The target is a bacterial phosphatidylinositol kinase.

Target sequence: MNRRGKVYYQEALAGHVGQREDGGYVFAYRPEYLAQPAARAVSLTLPLRPEAYESPVLFPFFSGLLAEGNLKELQCRLHRIDPDDDFTRLLKTTRHDVIGAVTVEEEAA

Starting nanobody, numbered sequentially along the chain: QVQLQESGGGLVQAGGSLRLSCAASGSVSSSDTMGWYRQAPGKQREFVAISYGGTTIYAGSVKGRFTISRDNAKNTVYLQMNSLEPEDTAVYYCNVQIDLINYWGQGTQVTVSA

The predicted pose of the binder on its target:
């Protein structure tokens, strides 16, 4: 696994998103989150289940968390991020100032 | 990398019992998730039970009837299925999740007759 992010639903750690060495992406809910009666899916496109999701491209829900236009340019400049590197943007720029209940925080190596 | 071998499926009458086994070859830690899923014809694969770090989680439809257990020394997970109902008929798949990656077995058929 190349890099990982912690995915929060409100204040709860819901799961992890990661990029494989081959460039593909994975997302899995944390078992402890799934055990909570009030657990909610982070997206209608990612229903609650214990097995991981796999995709050759960044899951559209997570892409949708990324800023556009002038804010995208500012964030990429301030964080020294390649604007075409959506996964680094996800890890570095979606901890706050995200509309909705879901945030992503880069997991330390 | 990880290869999974299920066994123990078969035909059983309603109310009966079966025990499934799944042996994993390769490196599996006690903190990796091992579990069972099932797929009935024309339906999506659904969660049955998982074992993770000593914690067990069951689908609501099998609670109290099925018991997952794990022998970490043998890298083997078991599913004891009691009070079987015709609705439990499916192909049962072993799953191991390591570093967010799913590994699946080939599946074993369980058929519960009325």
């Amino acid at each position: 696994m190349n890099r990982r992010g912690k995915v929060y639903y409100q204040e709860a750690l819901a799961g992890h998103v990661g990029q494989r060495e081959d460039g593909g992406y994975v997302f899995a809910y944390r078992p402890e989150y799934l055990a909570q009666p009030a657990a909610r899916a982070v997206s209608l496109t990612l229903p609650l289940r214990p097995e991981a999701y796999e995709s050759p491209v960044l899951f559209p829900f997570f892409s949708g968390l990324l800023a556009e236009g002038n804010l995208k340019e500012l964030q990429c400049r301030l964080h020294r991020i390649d604007p075409d590197d959506d996964f680094t943007r996800l890890l570095k720029t979606t901890r706050h100032d995200v509309i909705g209940a879901v945030t992503v925080e880069e997991e330390a190596a | 990398q990880v290869q999974l071998q299920e066994s123990g499926g078969g035909l059983v009458q309603a109310g009966g019992s079966l025990r499934l086994s799944c042996a994993a070859s390769g490196s599996v830690s006690s903190s990796d998730t091992m579990g069972w899923y099932r797929q009935a014809p024309g339906k999506q694969r659904e969660f049955v039970a998982i074992s993770y770090g000593g914690t067990t989680i069951y689908a609501g439809s099998v609670k109290g009837r099925f018991t997952i257990s794990r022998d970490n020394a043998k890298n083997t997970v078991y599913l004891q299925m009691n009070s079987l109902e015709p609705e439990d008929t499916a192909v049962y798949y072993c799953n191991v999740q390591i570093d967010l990656i799913n590994y699946w077995g080939q599946g074993t058929q369980v058929t519960v007759s009325a």

All structures and binding changes described here come from computer predictions, not from experiments.

The first mutant is N102H, in the nanobody's CDR3. The starting design has no reliably modelled position on the target, so the asparagine has no known contacts. Predicted affinity decreases. The histidine version cannot be placed with confidence either, leaving no contacts to explain the drop. The starting design remains the parent, the best design so far.

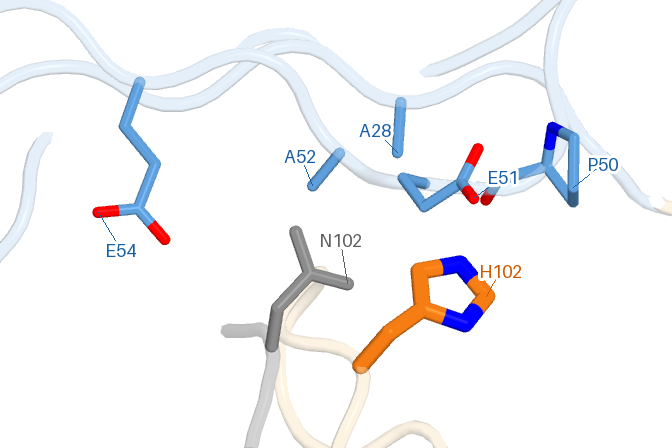
N102H near target A28, P50, E51, A52 and E54, with the old side chain in gray, the new one in orange and target residues in blue. Only one of the repeated predictions is pictured each time, with dashes for its possible hydrogen bonds; the text counts only contacts that most of the models share.

Y52H changes a CDR2 tyrosine, whose contacts are likewise unknown. This mutation is expected to enhance affinity. The nanobody now settles into a defined pose, with its H52 resting against target P31 and hydrogen bonding to target E32. A compact ring that can both cover a proline and donate a hydrogen bond probably suits the start of this helix. This mutant becomes the parent.

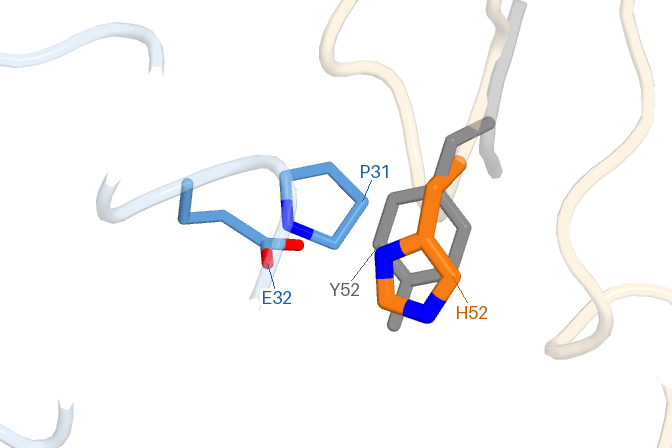
Y52H with target P31 and E32.

I57V shortens a CDR2 isoleucine that lies against target P31, L34 and A35. Predicted affinity is essentially unchanged. Valine keeps only the contact with A35, which suggests that a smaller hydrophobic group is enough here. The parent keeps I57.

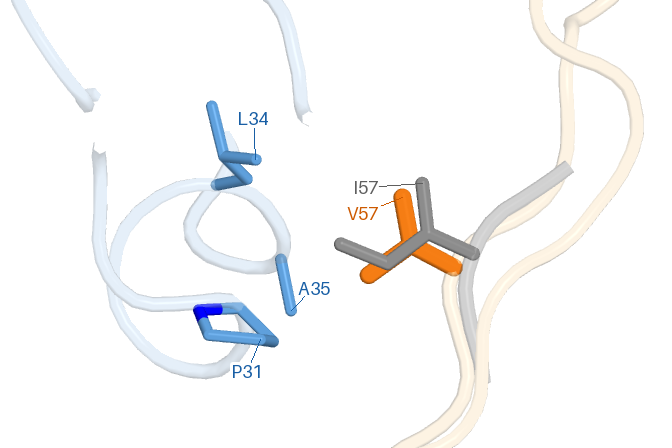
I57V with target P31, L34 and A35.

N102K replaces an asparagine that now grazes target E51, A52 and E54. Predicted affinity decreases sharply, and the pose becomes uncertain. Lysine might seem a natural partner for two glutamates, but a positive charge on a long, flexible chain is apparently not enough. The mutation is dropped.

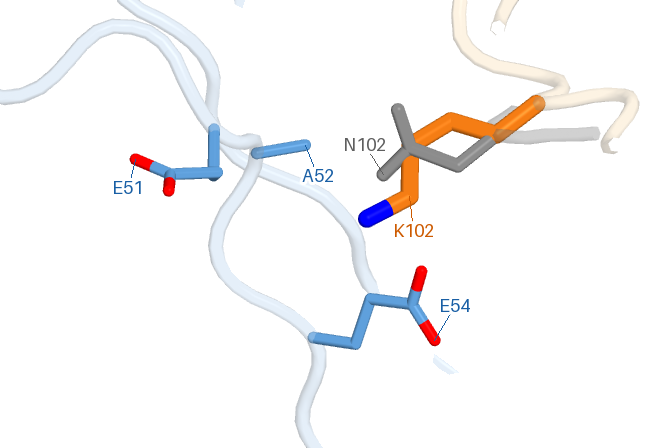
N102K with target E51, A52 and E54.

In CDR3, Q97R swaps out a glutamine that only brushes target A28, P50 and A52. The change is expected to help. Arginine hydrogen bonds to the backbone of target P50, probably thanks to its longer reach. Elsewhere, nanobody F47 meets target E51 and nanobody T55 meets target P31, while nanobody D99 loses its packing and backbone hydrogen bond with target M1. R97 is carried forward.

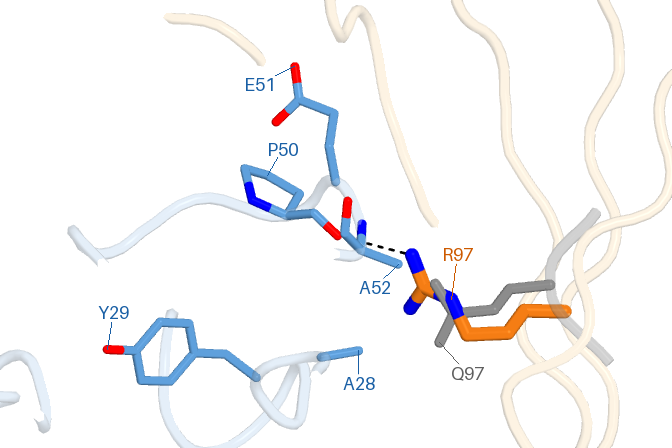
Q97R with target A28, Y29, P50, E51 and A52.

I57V is tried on this new parent, where the isoleucine touches target L34 and A35. No real change in affinity is expected. Valine leans on target P31 instead, and two contacts disappear: nanobody T55 with target P31, and nanobody L100 with target R4. These rearrangements seem to matter little, and the parent stays.

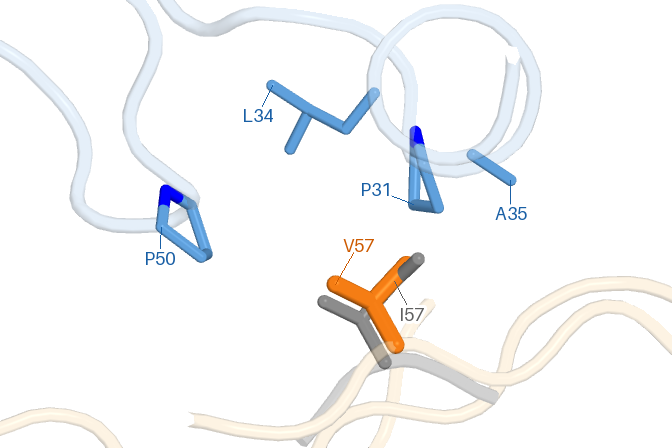
I57V with target P31, L34, A35 and P50.

I57T puts threonine in place of the same isoleucine, beside target L34 and A35. This is expected to reduce affinity greatly, and no dependable pose remains. Threonine is about the size of valine but has a hydroxyl in place of one methyl, so the likely problem is polarity against a hydrophobic patch. I57 is retained.

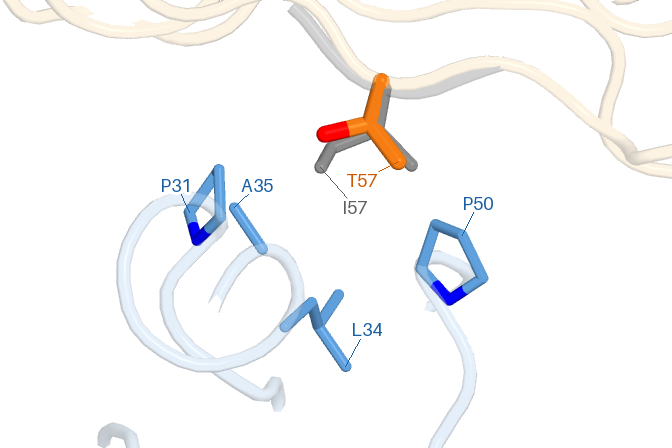
I57T laid onto the parent's pose, with target P31, L34, A35 and P50.

L100T alters a CDR3 leucine nestled against R4, H16, V17 and V26 on the target's strands. Predicted affinity falls steeply, and the nanobody's placement is no longer clear. Threonine is shorter, more polar and branched closer to the backbone, so it probably cannot cover this surface as leucine does. The mutant is discarded.

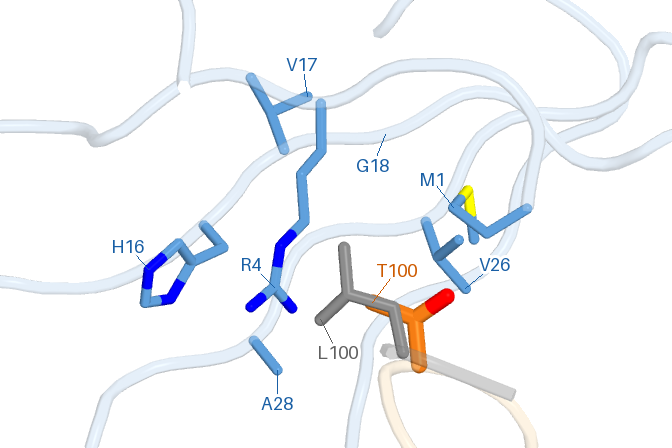
L100T with target R4, H16, V17, V26 and nearby residues.

L100D gives that leucine's place among target R4, H16, V17 and V26 to aspartate. The mutation is expected to hurt badly, and it too leaves the pose unresolved. Aspartate branches like leucine, but burying its charge beside two valines is probably costly, even with target R4 nearby. The parent keeps L100.

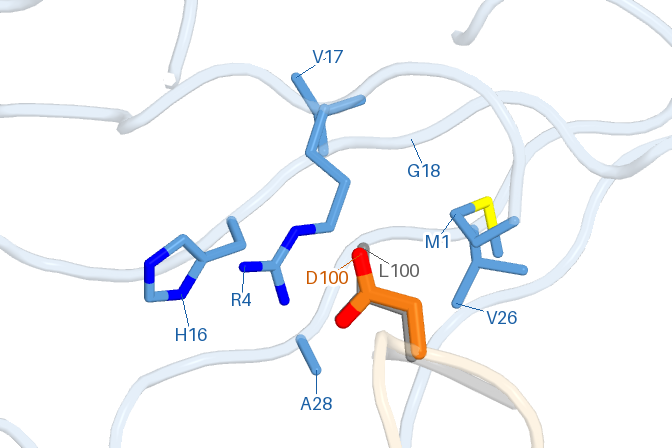
L100D laid onto the parent's pose, with target R4, H16, V17, V26 and nearby residues.

R97F+L100T changes both the arginine that bonds to the backbone of target P50 and the leucine on the target's strands. A large decrease in affinity is predicted, with no trustworthy pose. Phenylalanine's side chain cannot make the arginine's hydrogen bond, but L100T alone already causes a drop of this kind, so R97F cannot be judged separately. Neither is kept.

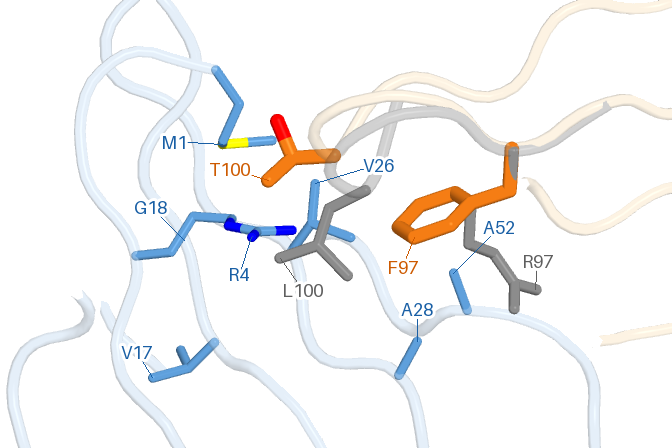
R97F+L100T laid onto the parent's pose, with target R4, V17, V26, A28, A52 and nearby residues.

Over in CDR1, T33V replaces a threonine in glancing contact with target P31. Predicted affinity increases. Valine sits properly against the proline, likely because a methyl makes a better neighbor for that nonpolar ring than a hydroxyl does. The parent now includes V33.

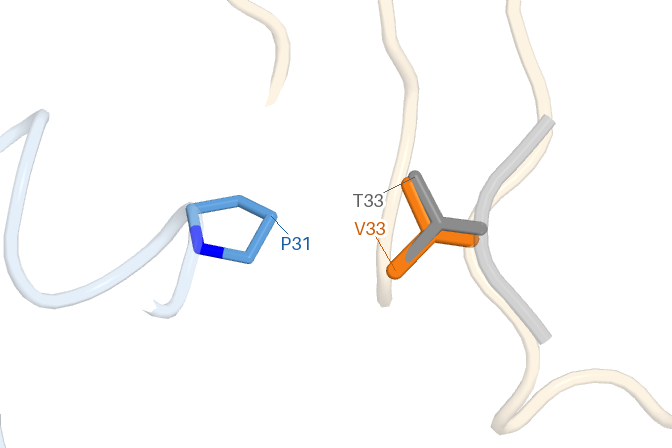
T33V with target P31.

H52M+R97V replaces two hydrogen-bonding residues. The histidine touches target P31 and E32 and bonds to E32, while the arginine lies against target A28 and bonds to the backbone of P50. Together the mutations are expected to reduce affinity severely, and the complex cannot be modelled with confidence. Neither new side chain can supply those bonds, a plausible cause, although the blame cannot be divided between them. The parent is unchanged.

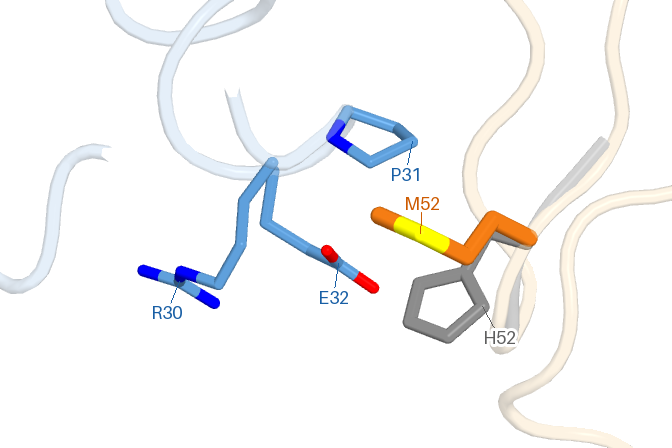
H52M from the double mutant, laid onto the parent's pose, with target R30, P31 and E32.

L100R+I101L changes adjacent CDR3 residues: the leucine, now against target M1, H16, V17 and V26, and an isoleucine that skims target M1. Predicted affinity drops a long way, and the pose is lost. A bulky positive charge at the largely nonpolar leucine site, close to target R4, is the likelier culprit, but neither mutation is tried alone. Both are set aside.

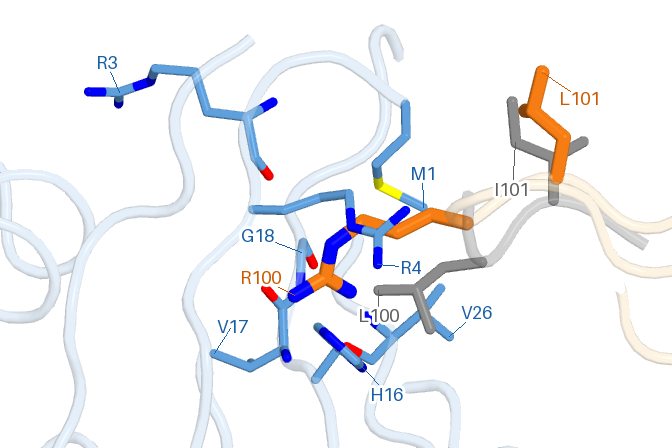
L100R+I101L laid onto the parent's pose, with target M1, R4, H16, V17, V26 and nearby residues.

T55R+L100I pairs a change to the CDR2 threonine touching target P31 and E32 with a change to the leucine beside target M1, H16, V17 and V26. The pair is expected to hurt considerably, and no convincing pose emerges. Arginine could crowd the target's helix, or isoleucine could fit the strands poorly; this mutant cannot tell the two apart. It is not carried forward.

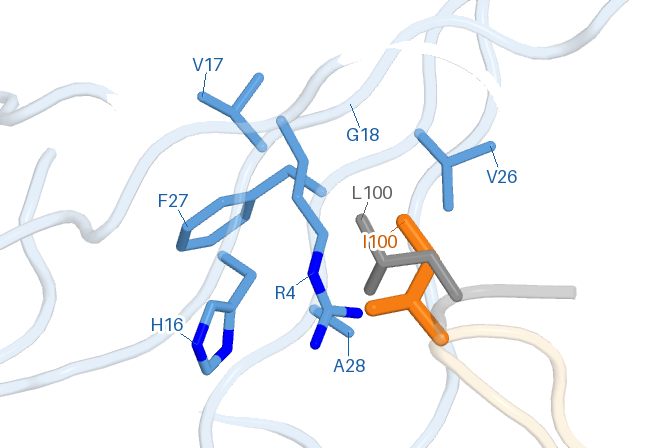
L100I from the double mutant, with target H16, V17, V26 and nearby residues.

I57V returns on the parent containing V33, where the isoleucine still touches target L34 and A35. Predicted affinity holds steady. Valine makes only faint contact with target P31, L34 and A35, again suggesting that close packing matters less here than staying nonpolar. The parent stays as it is.

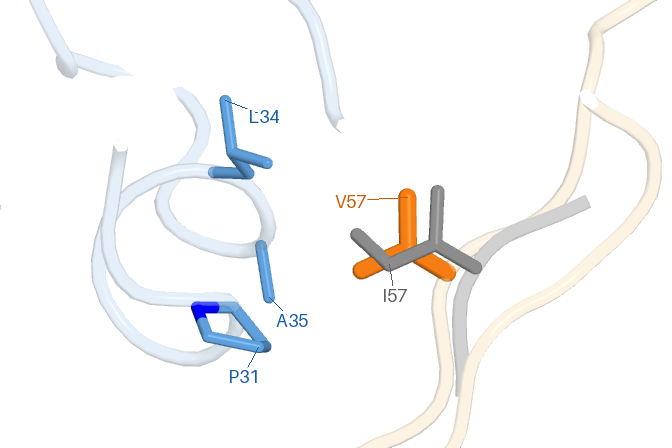
I57V with target P31, L34 and A35.

I98V trims a CDR3 isoleucine that has no consistent contact with the target. It is expected to leave affinity about the same. Valine makes no lasting contact either, so the target probably does not sense the missing carbon. I98 stays.

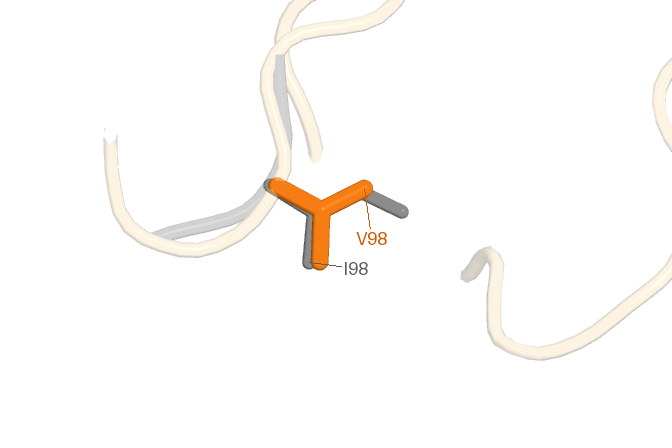
I98V, with no target residue close enough to draw.

S29T adds a methyl to a CDR1 serine that also has no regular partner on the target. Predicted affinity hardly moves. Threonine likewise stays clear of the interface, which would explain the indifference, and it is not adopted.

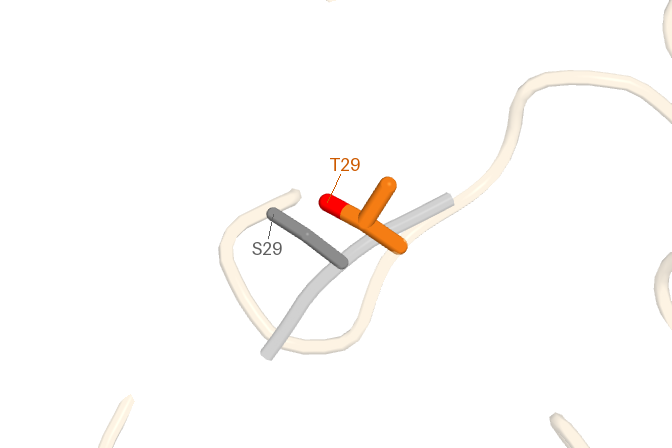
S29T, with no target residue near enough to show.

I57V+N102H combines two earlier mutations. In the parent, the isoleucine touches target L34 and A35, and the asparagine just reaches target A52 and E54. This combination is expected to enhance affinity. V57 contacts target A35, while H102 lies against target E51 and A52 and hydrogen bonds to the A52 backbone. Nanobody I50 gains contact with target P50, nanobody I101 reaches target R20, and nanobody R97 adds a bond to the backbone of target Y29. Nanobody H52 loses its packing against target E32 but keeps the hydrogen bond.

Since I57V alone is neutral on this same parent, the histidine probably drives the gain, possibly with help from the valine. N102H was predicted to hurt the starting design, so its value may depend on other residues first establishing the pose. The double mutant becomes the parent.

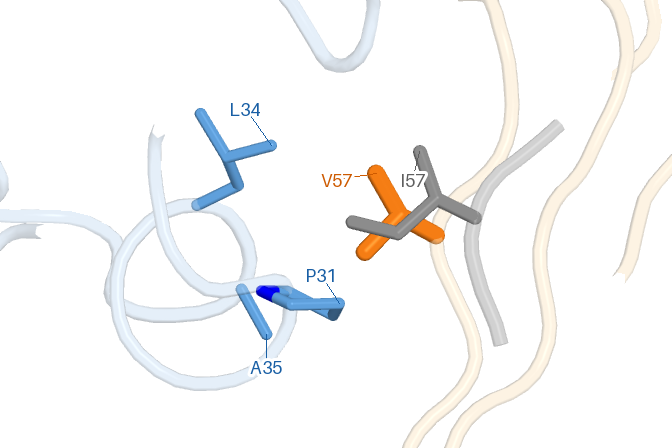
I57V from the double mutant, with target P31, L34 and A35.

L100I, now on its own, replaces the leucine touching target M1, H16, V17 and V26. Predicted affinity decreases greatly. A pose survives, with isoleucine keeping target M1 and V26 but trading H16 and V17 for G18 and A28. Nanobody I101 loses target R20, while nanobody H52 regains its packing against target E32. Leucine and isoleucine are isomers, so this site appears to select for shape as well as hydrophobicity. L100 is kept.

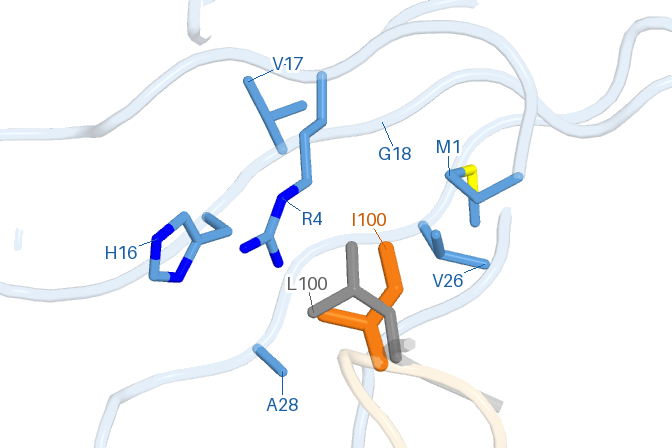
L100I with target M1, H16, V17, G18, V26, A28 and R4.

The best design overall carries T33V+Y52H+I57V+Q97R+N102H. It has a confidently modelled interface and far higher predicted affinity than the starting nanobody.

Final sequence: QVQLQESGGGLVQAGGSLRLSCAASGSVSSSDVMGWYRQAPGKQREFVAISHGGTTVYAGSVKGRFTISRDNAKNTVYLQMNSLEPEDTAVYYCNVRIDLIHYWGQGTQVTVSA

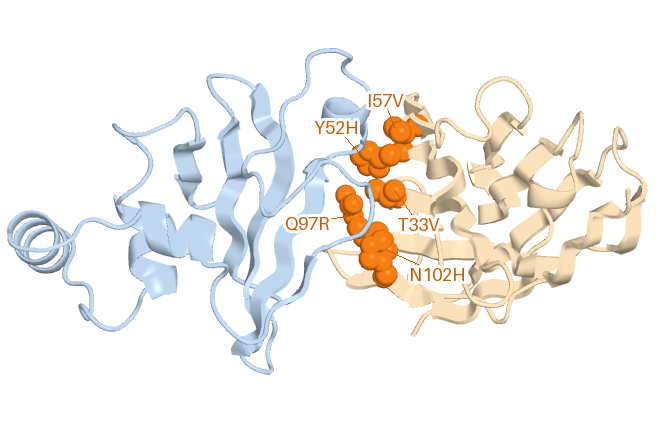
The final complex, with the target in pale blue, the nanobody in pale orange and side chains that differ from the start as orange spheres.

The predictions favor a binder that covers three parts of this target. On the strands around target H16, V17 and V26, they favor leucine at nanobody position 100. Beside it, nanobody D99 forms a salt bridge with target R4, and nanobody I101 touches target M1 and R20.

At the target helix spanning P31 to A35, they favor nonpolar side chains from the nanobody, valine at 33 and valine or isoleucine at 57, along with a histidine at 52 to hydrogen bond with target E32. At the target's P50 to A52 loop, they favor hydrogen bonds to the backbone, from arginine at nanobody position 97 and, once the rest is in place, histidine at 102. Nanobody Y37, F47 and I50 add packing against that loop.

The predictions argue against a polar threonine at nanobody position 57, lysine at 102, giving up H52 and R97 together, and every replacement tried for L100, even isoleucine. Conservative changes at nanobody positions 29 and 98, which make no steady contact, are expected to achieve little.